The target is D,D-heptose 1,7-bisphosphate phosphatase from Candidatus Paracaedibacteraceae.

Target sequence: MSQNKALILDRDGVINHDYGYVSAPEQFHFIDGIFDLCQVALARGYLIIVITNQSGIARGYYSIEDFERLNEWMIAQFEIHSIPISHVHFCPHHPDSNLPEFAKSCDCRKPKAGLFHQAATDYNLDLTQSIAVGDKVRDMVAAQTAGVGTRILLSSLPCDAAQYMVQSHTEIIDLLKGQE

Starting binder: QRIPKNFTDEQKAEIIAFLEEFRKEPSEGAVEAYFAKYGFSEEDAAFVFPILLRIRGSASPEMAFIFVQNYARRRQDEEDDEWDEEEEEEEEQ

Co-folded model of the target and the binder:
């Protein structure tokens, strides 16, 4: 049975500038190179999947409805660039939440790997042939735990769970092209 | 002086007025000097200034305040998150 492979992206700090608790289109500023990166990945047979922690929901700073509205807007911007996003997986939980539905312990909040496993099941992914891009150590730990074969950290700081540390989306594009 | 997690309505109005003037003559020194009363360090000002500068042409002062509010929330929440993550890991061990 042939499986798919994916470019699995964090949102904040990878897709958009991480200004903190970004919850509306007016706050959402794309990082240069994200559309080019996704287009290169699509041309190489990768699905595009997003996995993001959204603890602002648990903290009450914005609602799931706010997040879903922003998510629909973001997906539409990618569609303008001919980039279909297969899915946006998110974790709305945090143990310190005063909202009982979001305070509970979960398997989905990175560095836990639950959303990577869910994506793999939903999209029939071979994670060993997939790529994870994040800007935090927790993204790399989650991806490593899930068995993602290529783990790329957008940071100058070293991380044992990352195979590549890069400073820009252009460097990621170069890595993808160099694999050919 | 600690960075407030949430600004009062009065503080919000004062910060918006500052951000209106910032848009006319952007300055990292002005950001540092103004926000020092809210506990912002030189490092906080160095982080916030480029964001305020980048958005000044497209964001209203009210929207720029939201970025400041979110930064303040994040500073306090990230400190709390580091503490909570350490406790959670210890309990799991």
């Amino acid at each position: 049975m042939s499986q798919n492979k994916a470019l699995i992206l964090d949102r904040d700090g990878v897709i958009n500038h991480d200004y903190g608790y970004v919850s509306a289109p007016e706050q959402f500023h794309f990082i240069d190179g994200i559309f080019d990166l996704c287009q290169v990945a699509l041309a190489r047979g990768y699905l595009i999947i997003v996995i993001t922690n959204q603890s602002g929901i648990a903290r009450g700073y914005y609602s799931i409805e706010d997040f879903e509205r922003l998510n629909e807007w973001m997906i539409a911007q990618f569609e303008i660039h001919s980039i279909p996003i297969s899915h946006v997986h998110f974790c709305p939980h945090h143990p310190d939440s005063n909202l009982p539905e979001f305070a509970k312990s979960c398997d989905c909040r990175k560095p836990k790997a639950g959303l990577f496993h869910q994506a793999a099941t939903d999209y029939n992914l071979d994670l060993t042939q997939s790529i994870a891009v994040g800007d935090k150590v927790r993204d790399m730990v989650a991806a490593q735990t899930a068995g993602v074969g290529t783990r790329i950290l957008l940071s100058s700081l070293p991380c044992d769970a990352a195979q590549y540390m890069v400073q820009s989306h252009t460097e990621i594009i170069d890595l993808l092209k160099g694999q050919e | 002086q600690r960075i407030p997690k949430n600004f009062t309505d009065e503080q919000k109005a004062e910060i918006i007025a500052f951000l209106e003037e910032f848009r006319k003559e952007p300055s990292e020194g002005a950001v540092e000097a103004y926000f020092a009363k809210y506990g912002f360090s030189e490092e906080d000002a160095a982080f916030v200034f480029p964001i305020l500068l980048r958005i000044r042409g497209s964001a209203s002062p009210e929207m720029a305040f939201i970025f400041v509010q979110n930064y303040a929330r994040r500073r306090q929440d990230e400190e709390d998150d580091e503490w909570d993550e350490e406790e959670e890991e210890e309990e799991e061990q």

Every structure and binding outcome here comes from computation rather than experiment.

I51->L + F67->W + R73->S in the binder was likely far poorer than the running best, the starting design. No reliable bound pose emerged. Originally, I51 in helix 3 lay against target Y19, while in helix 4, F67 touched target Y19 and Q27, and R73 rested on target Y21 and Y61. Serine is too short to cover those rings as arginine can, though the bulkier tryptophan or reshaped leucine may also have interfered.

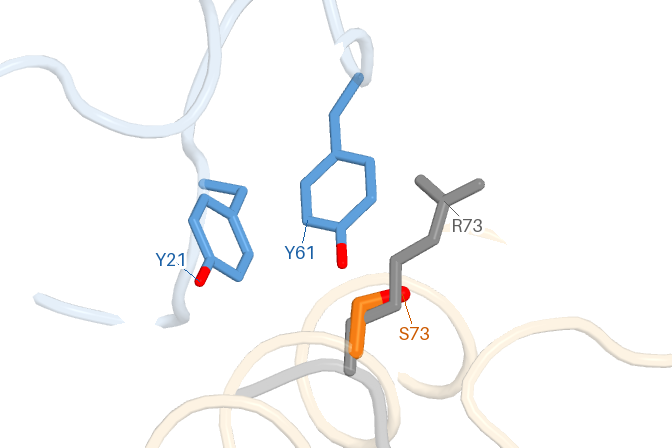
R73->S laid onto the earlier pose near target Y21 and Y61, with the old side chain gray, the new one orange and target residues blue. Only one of the repeated predictions is pictured each time, with dashes for its possible hydrogen bonds; only those that persist from model to model count as bonds in the text.

Predicted binding after I3->L + R74->K + E92->G was about unchanged. In helix 4, R74 had formed a salt bridge with target D18 and a hydrogen bond to its backbone. Lysine kept the bridge and touched target G20 and Y21, but lost the hydrogen bond, suggesting that charge mattered more here. Loop positions 3 and 92 had little contact to lose.

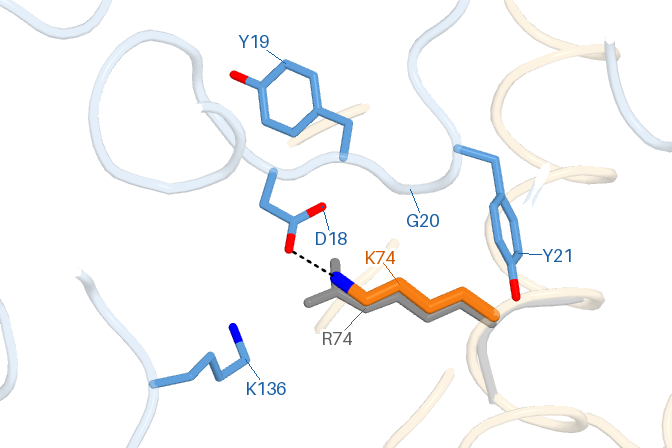
R74->K with target D18, Y19, G20, Y21 and K136.

M63->L + F67->H + R74->K left the modelled interaction roughly as it was. In helix 4, leucine took over methionine's contact with target E26, and histidine's flat ring still met target Y19 and Q27. K74 retained only the salt bridge to target D18. As in the previous variant, binder I55 lost touch with target H29, at no evident cost.

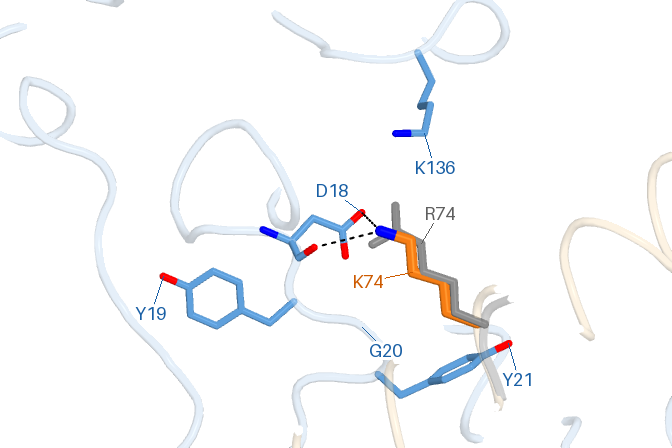
R74->K beside target D18, Y19, G20, Y21 and K136.

The set I66->Q + R73->M + R74->N was predicted to underperform the running best by a wide margin. The model could not place it with confidence. I66 had only grazed target Q27, so the likelier cause was removing both arginines from helix 4. Asparagine cannot form a salt bridge with target D18, and methionine offers target Y21 and Y61 length without the flat, charged tip.

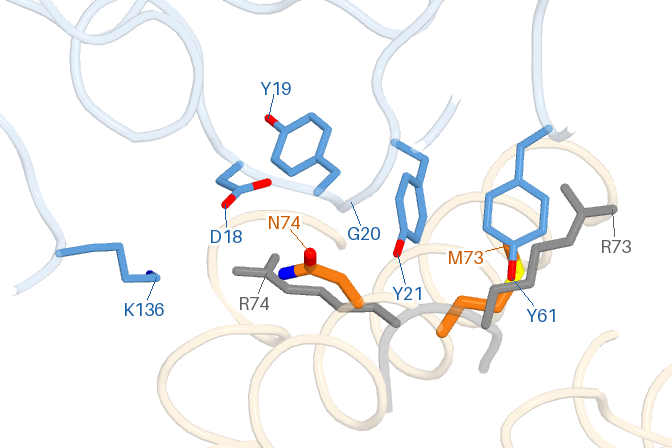
R74->N and R73->M with target D18, Y19, G20, Y21, Y61 and K136.

With I51->L + I55->F + R73->F, the running best was expected to remain much the better binder. No dependable pose was found. The helix 3 isoleucines had touched target Y19 and H29, and their replacements may have fitted poorly. Alternatively, a rigid phenyl ring at 73 may not have reproduced arginine's flexible reach to the target tyrosines.

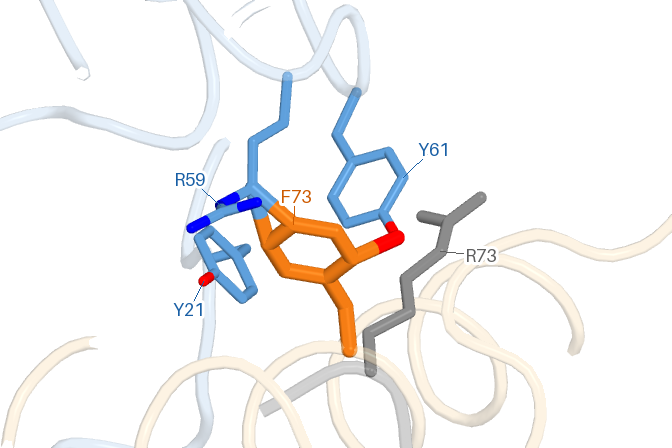
R73->F with target Y21, R59 and Y61.

Carrying R54->E + I66->V + R73->V, the binder was severely impaired in predicted binding. It had no trustworthy pose. R54 in helix 3 had hydrogen-bonded to target Y19, and glutamate reversed its charge, while valine shortened the marginal contact residue at 66. Losing R73 from target Y21 and Y61 was the feature shared by all the large setbacks so far, although it never happened alone.

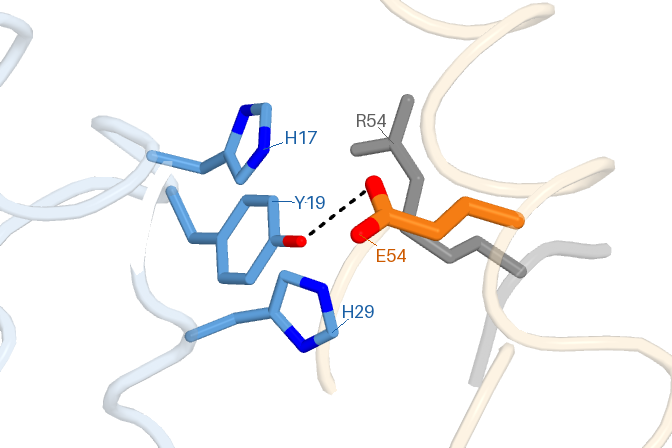
R54->E with target H17, Y19 and H29.

R54->F + I55->H + D81->T gave what was likely a better binder, and it became the running best. The two helix 3 positions traded partners. F54 gave up arginine's hydrogen bond to target Y19 and settled against target H29. H55 left that histidine to contact and hydrogen-bond with Y19, a suitable job for a polar ring. In the loop after helix 4, D81 had formed a salt bridge with target R59 and a hydrogen bond with H94, but sat near the target's negative D96. Neutral threonine only brushed target R59, H94 and R109, shedding both attraction and repulsion. Either region could have supplied the gain.

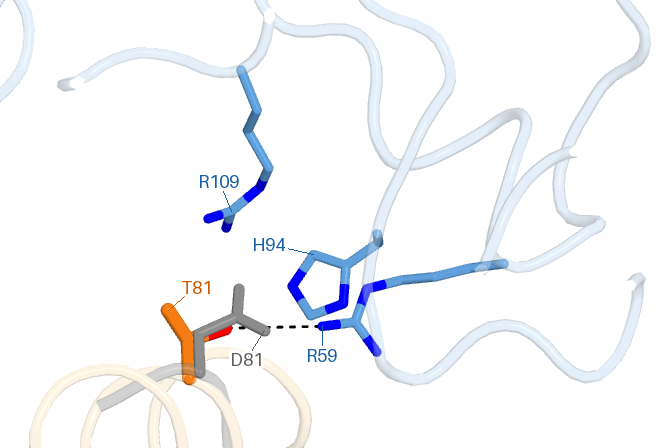
D81->T with target R59, H94 and R109.

Computed binding after F67->H + E91->Q + E92->G was reduced. Neither glutamate had a steady target contact, which pointed toward position 67. Histidine there kept target Q27 but lost Y19, the pose moved, and binder H55 also came away from Y19. Since H67 had been tolerated earlier, its effect may have depended on the neighboring side chains.

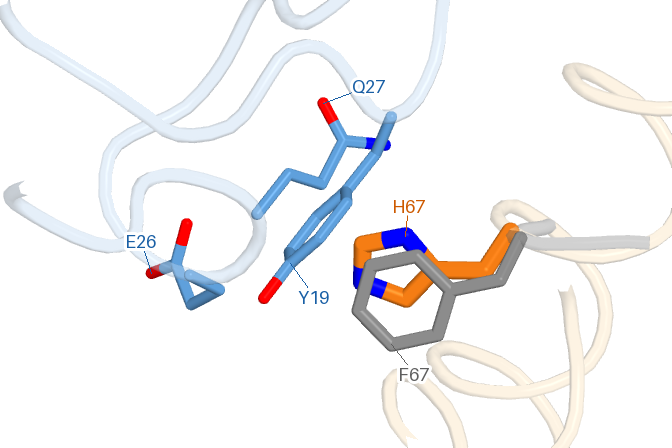
F67->H with target Y19, E26 and Q27.

I51->V + F54->S + M63->I greatly weakened the modelled interaction. V51 still reached target Y19 and I63 still reached target E26. Serine, however, gave up the contact with target H29 and only skimmed Y19, and binder H55 lost its hydrogen bond. Removing the large side chain at 54 plausibly loosened this patch, though the other mutations may have contributed.

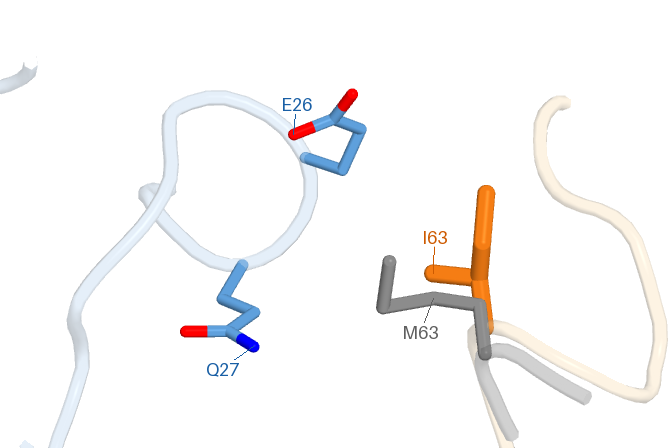
M63->I with target E26 and Q27.

The set N70->F + R74->L + D84->S fell far below the running best in the prediction. No convincing complex formed. N70 in helix 4 had hydrogen-bonded to the backbone of target G20 and Y21, and R74 had held target D18. Hydrophobic side chains can supply neither interaction. Removing the loop charge at 84, near target D96, evidently did not compensate.

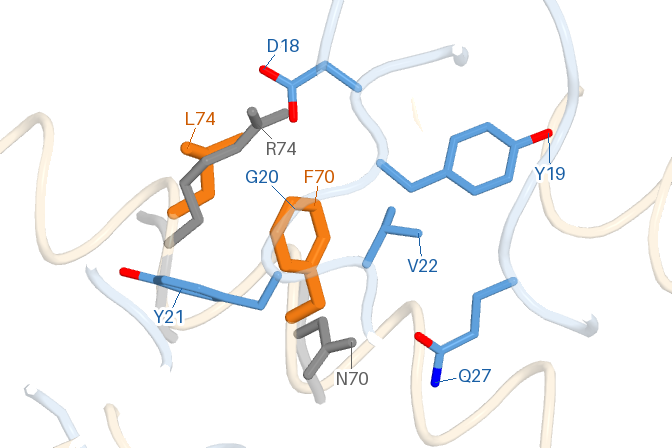
N70->F and R74->L laid onto the earlier pose, with target D18, Y19, G20, Y21, V22 and Q27.

Against K5->S + N70->R + D77->N, the running best was expected to stay far ahead. The variant's placement was unresolved. D77 in helix 4 had hydrogen-bonded to target Y21 and Y61 and formed a salt bridge with R59, which neutral asparagine cannot do. Arginine at 70 may have been too long for a site so close to the target backbone. Serine removed a loop charge near target R59, but any benefit was hidden.

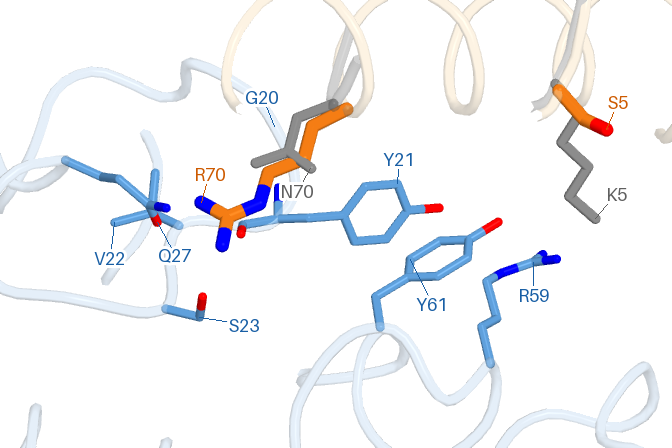
N70->R and K5->S laid onto the earlier pose, with target G20, Y21, V22, S23, Q27, R59 and Y61.

Carrying K5->R + D77->F + D84->G, the binder was predicted to be heavily impaired. Again the pose was uncertain. Arginine preserved the positive charge near target R59, and glycine removed the negative one near target D96. Phenylalanine at 77 could offer neither the salt bridge nor the hydrogen bonds of aspartate, making it the chief suspect.

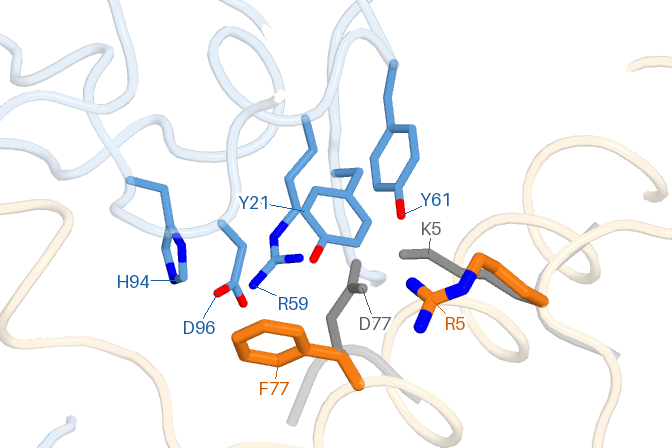
D77->F and K5->R laid onto the earlier pose, with target Y21, R59, Y61, H94 and D96.

F47->L + I51->A + R74->K was likely a poorer binder than the running best. K74 reproduced arginine's contacts with target D18, G20 and Y21. In helix 3, L47 lost a faint contact with target D18 and Y19, while A51 still touched Y19. The pose shifted and binder H55 left Y19, perhaps because the smaller side chains gave that ring less support.

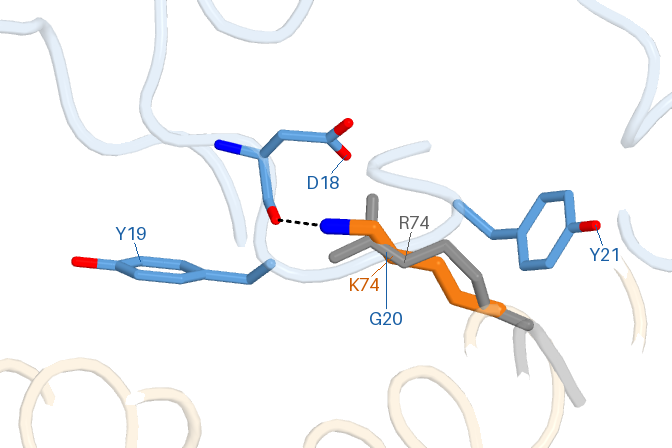
R74->K with target D18, Y19, G20 and Y21.

Predicted binding after S58->T + M63->L + E92->G improved, and this variant became the running best. L63 lay against target E26 as methionine had, and loop positions 58 and 92 had no steady contact before or after. The contacts did not explain the gain. L63 and G92 had each appeared in earlier variants without improvement, but in different company, so T58 could not be given the credit.

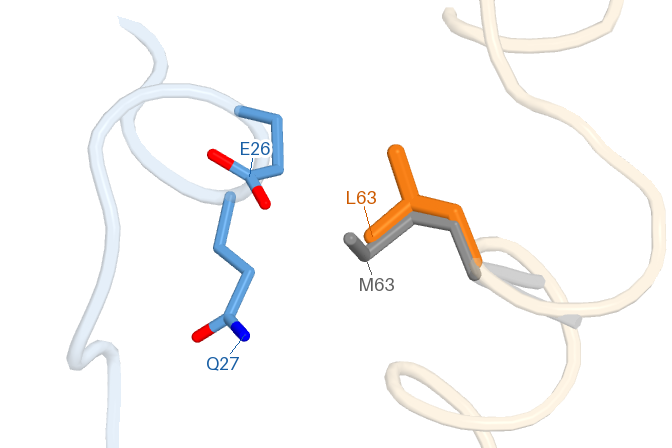
M63->L with target E26 and Q27.

F54->R + F67->H + R74->K weakened the modelled interaction. The restored R54 touched and hydrogen-bonded to target H29, and H67 kept target Y19 and Q27. Yet K74 was left with just its salt bridge to target D18, and binder H55 lost its hold on Y19. The new hydrogen bond apparently did not make up for these losses.

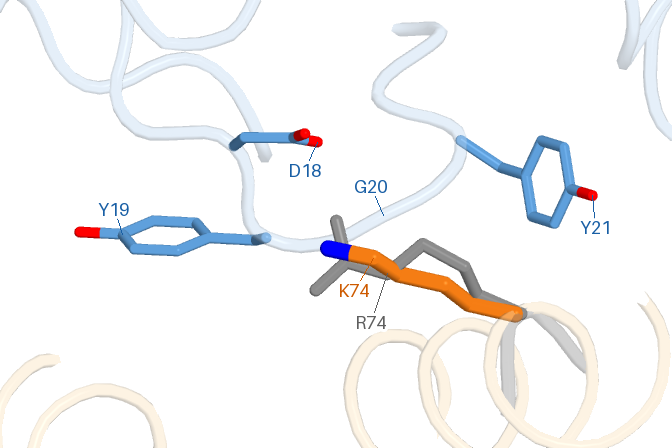
R74->K among target D18, Y19, G20 and Y21.

The set K5->R + F67->H + R74->K was computed to underperform the running best badly. R5 remained near the like-charged target R59, H67 kept its partners, and K74 again held only the salt bridge. The pose moved and binder H55 separated from target Y19, even with F54 present. That separation had now accompanied H67 in every variant that also carried H55, suggesting that phenylalanine at 67 helped keep the patch together.

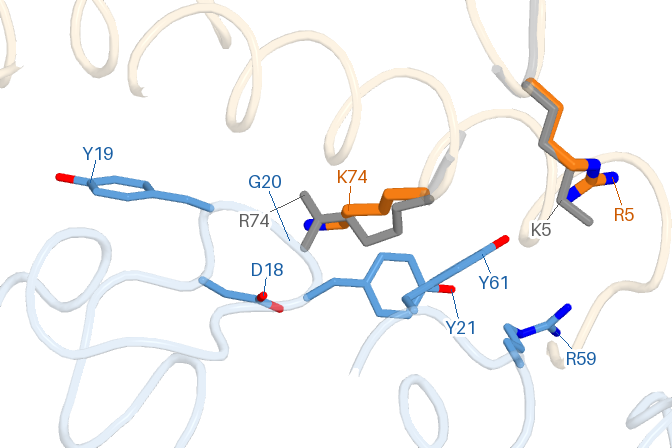
R74->K and K5->R with target D18, Y19, G20, Y21, R59 and Y61.

With F47->L + R73->E + E90->D, the running best was expected to remain far superior. The variant yielded no credible pose. F47 had made only slight contact, and E90 in helix 5 had no steady partner. Glutamate at 73 put a shorter, negative side chain where arginine had covered target Y21 and Y61, the most plausible source of the loss.

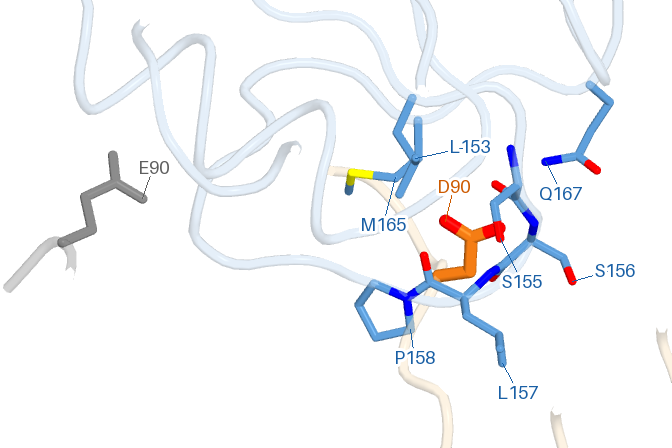
E90->D laid onto the earlier pose, with target L153, S155, S156, L157, P158, M165 and Q167.

The best design overall carried R54->F + I55->H + S58->T + M63->L + D81->T + E92->G. It was predicted to bind far better than the start, with a confidently modelled interface.

Final binder: QRIPKNFTDEQKAEIIAFLEEFRKEPSEGAVEAYFAKYGFSEEDAAFVFPILLFHRGTASPELAFIFVQNYARRRQDEEDTEWDEEEEEEEGQ

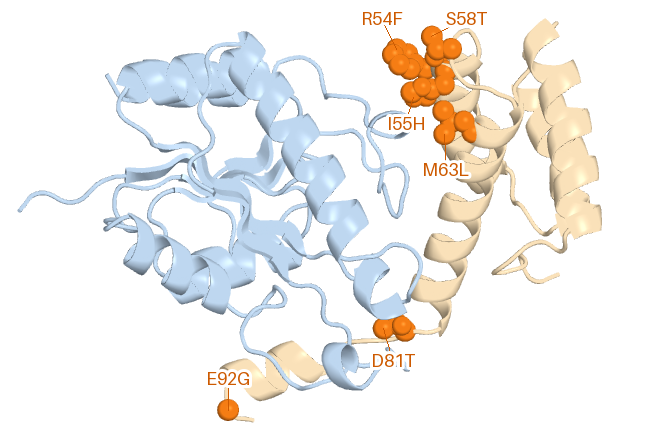
The whole final complex, with the target pale blue, the binder pale orange and side chains that differ from the start as orange spheres.

Taken together, the predictions favored a binder whose helix 4 met the target's D18 to Y21 loop and its R59 and Y61 with specific polar side chains. These were N70 for backbone hydrogen bonds, R73 across the tyrosines, a positive residue at 74 for target D18, and D77 for target R59 and both Y21 and Y61. Every variant replacing N70, R73 or D77, or neutralizing 74, lost a reliable pose, although none tested one mutation alone. Lysine at 74 was sometimes tolerated, but the best design kept arginine.

Around target Y19, the predictions favored hydrophobic I51 and F67 together with hydrogen-bonding H55, flanked by F54 on target H29 and L63 on target E26. In the final model, neutral T81 hydrogen-bonded to target R59 and D96, and D84 formed a salt bridge with target R109. The changes to avoid, on these predictions, were stripping the polar groups from helix 4, shrinking the side chains at 51 and 54, and any combination that drew H55 away from target Y19.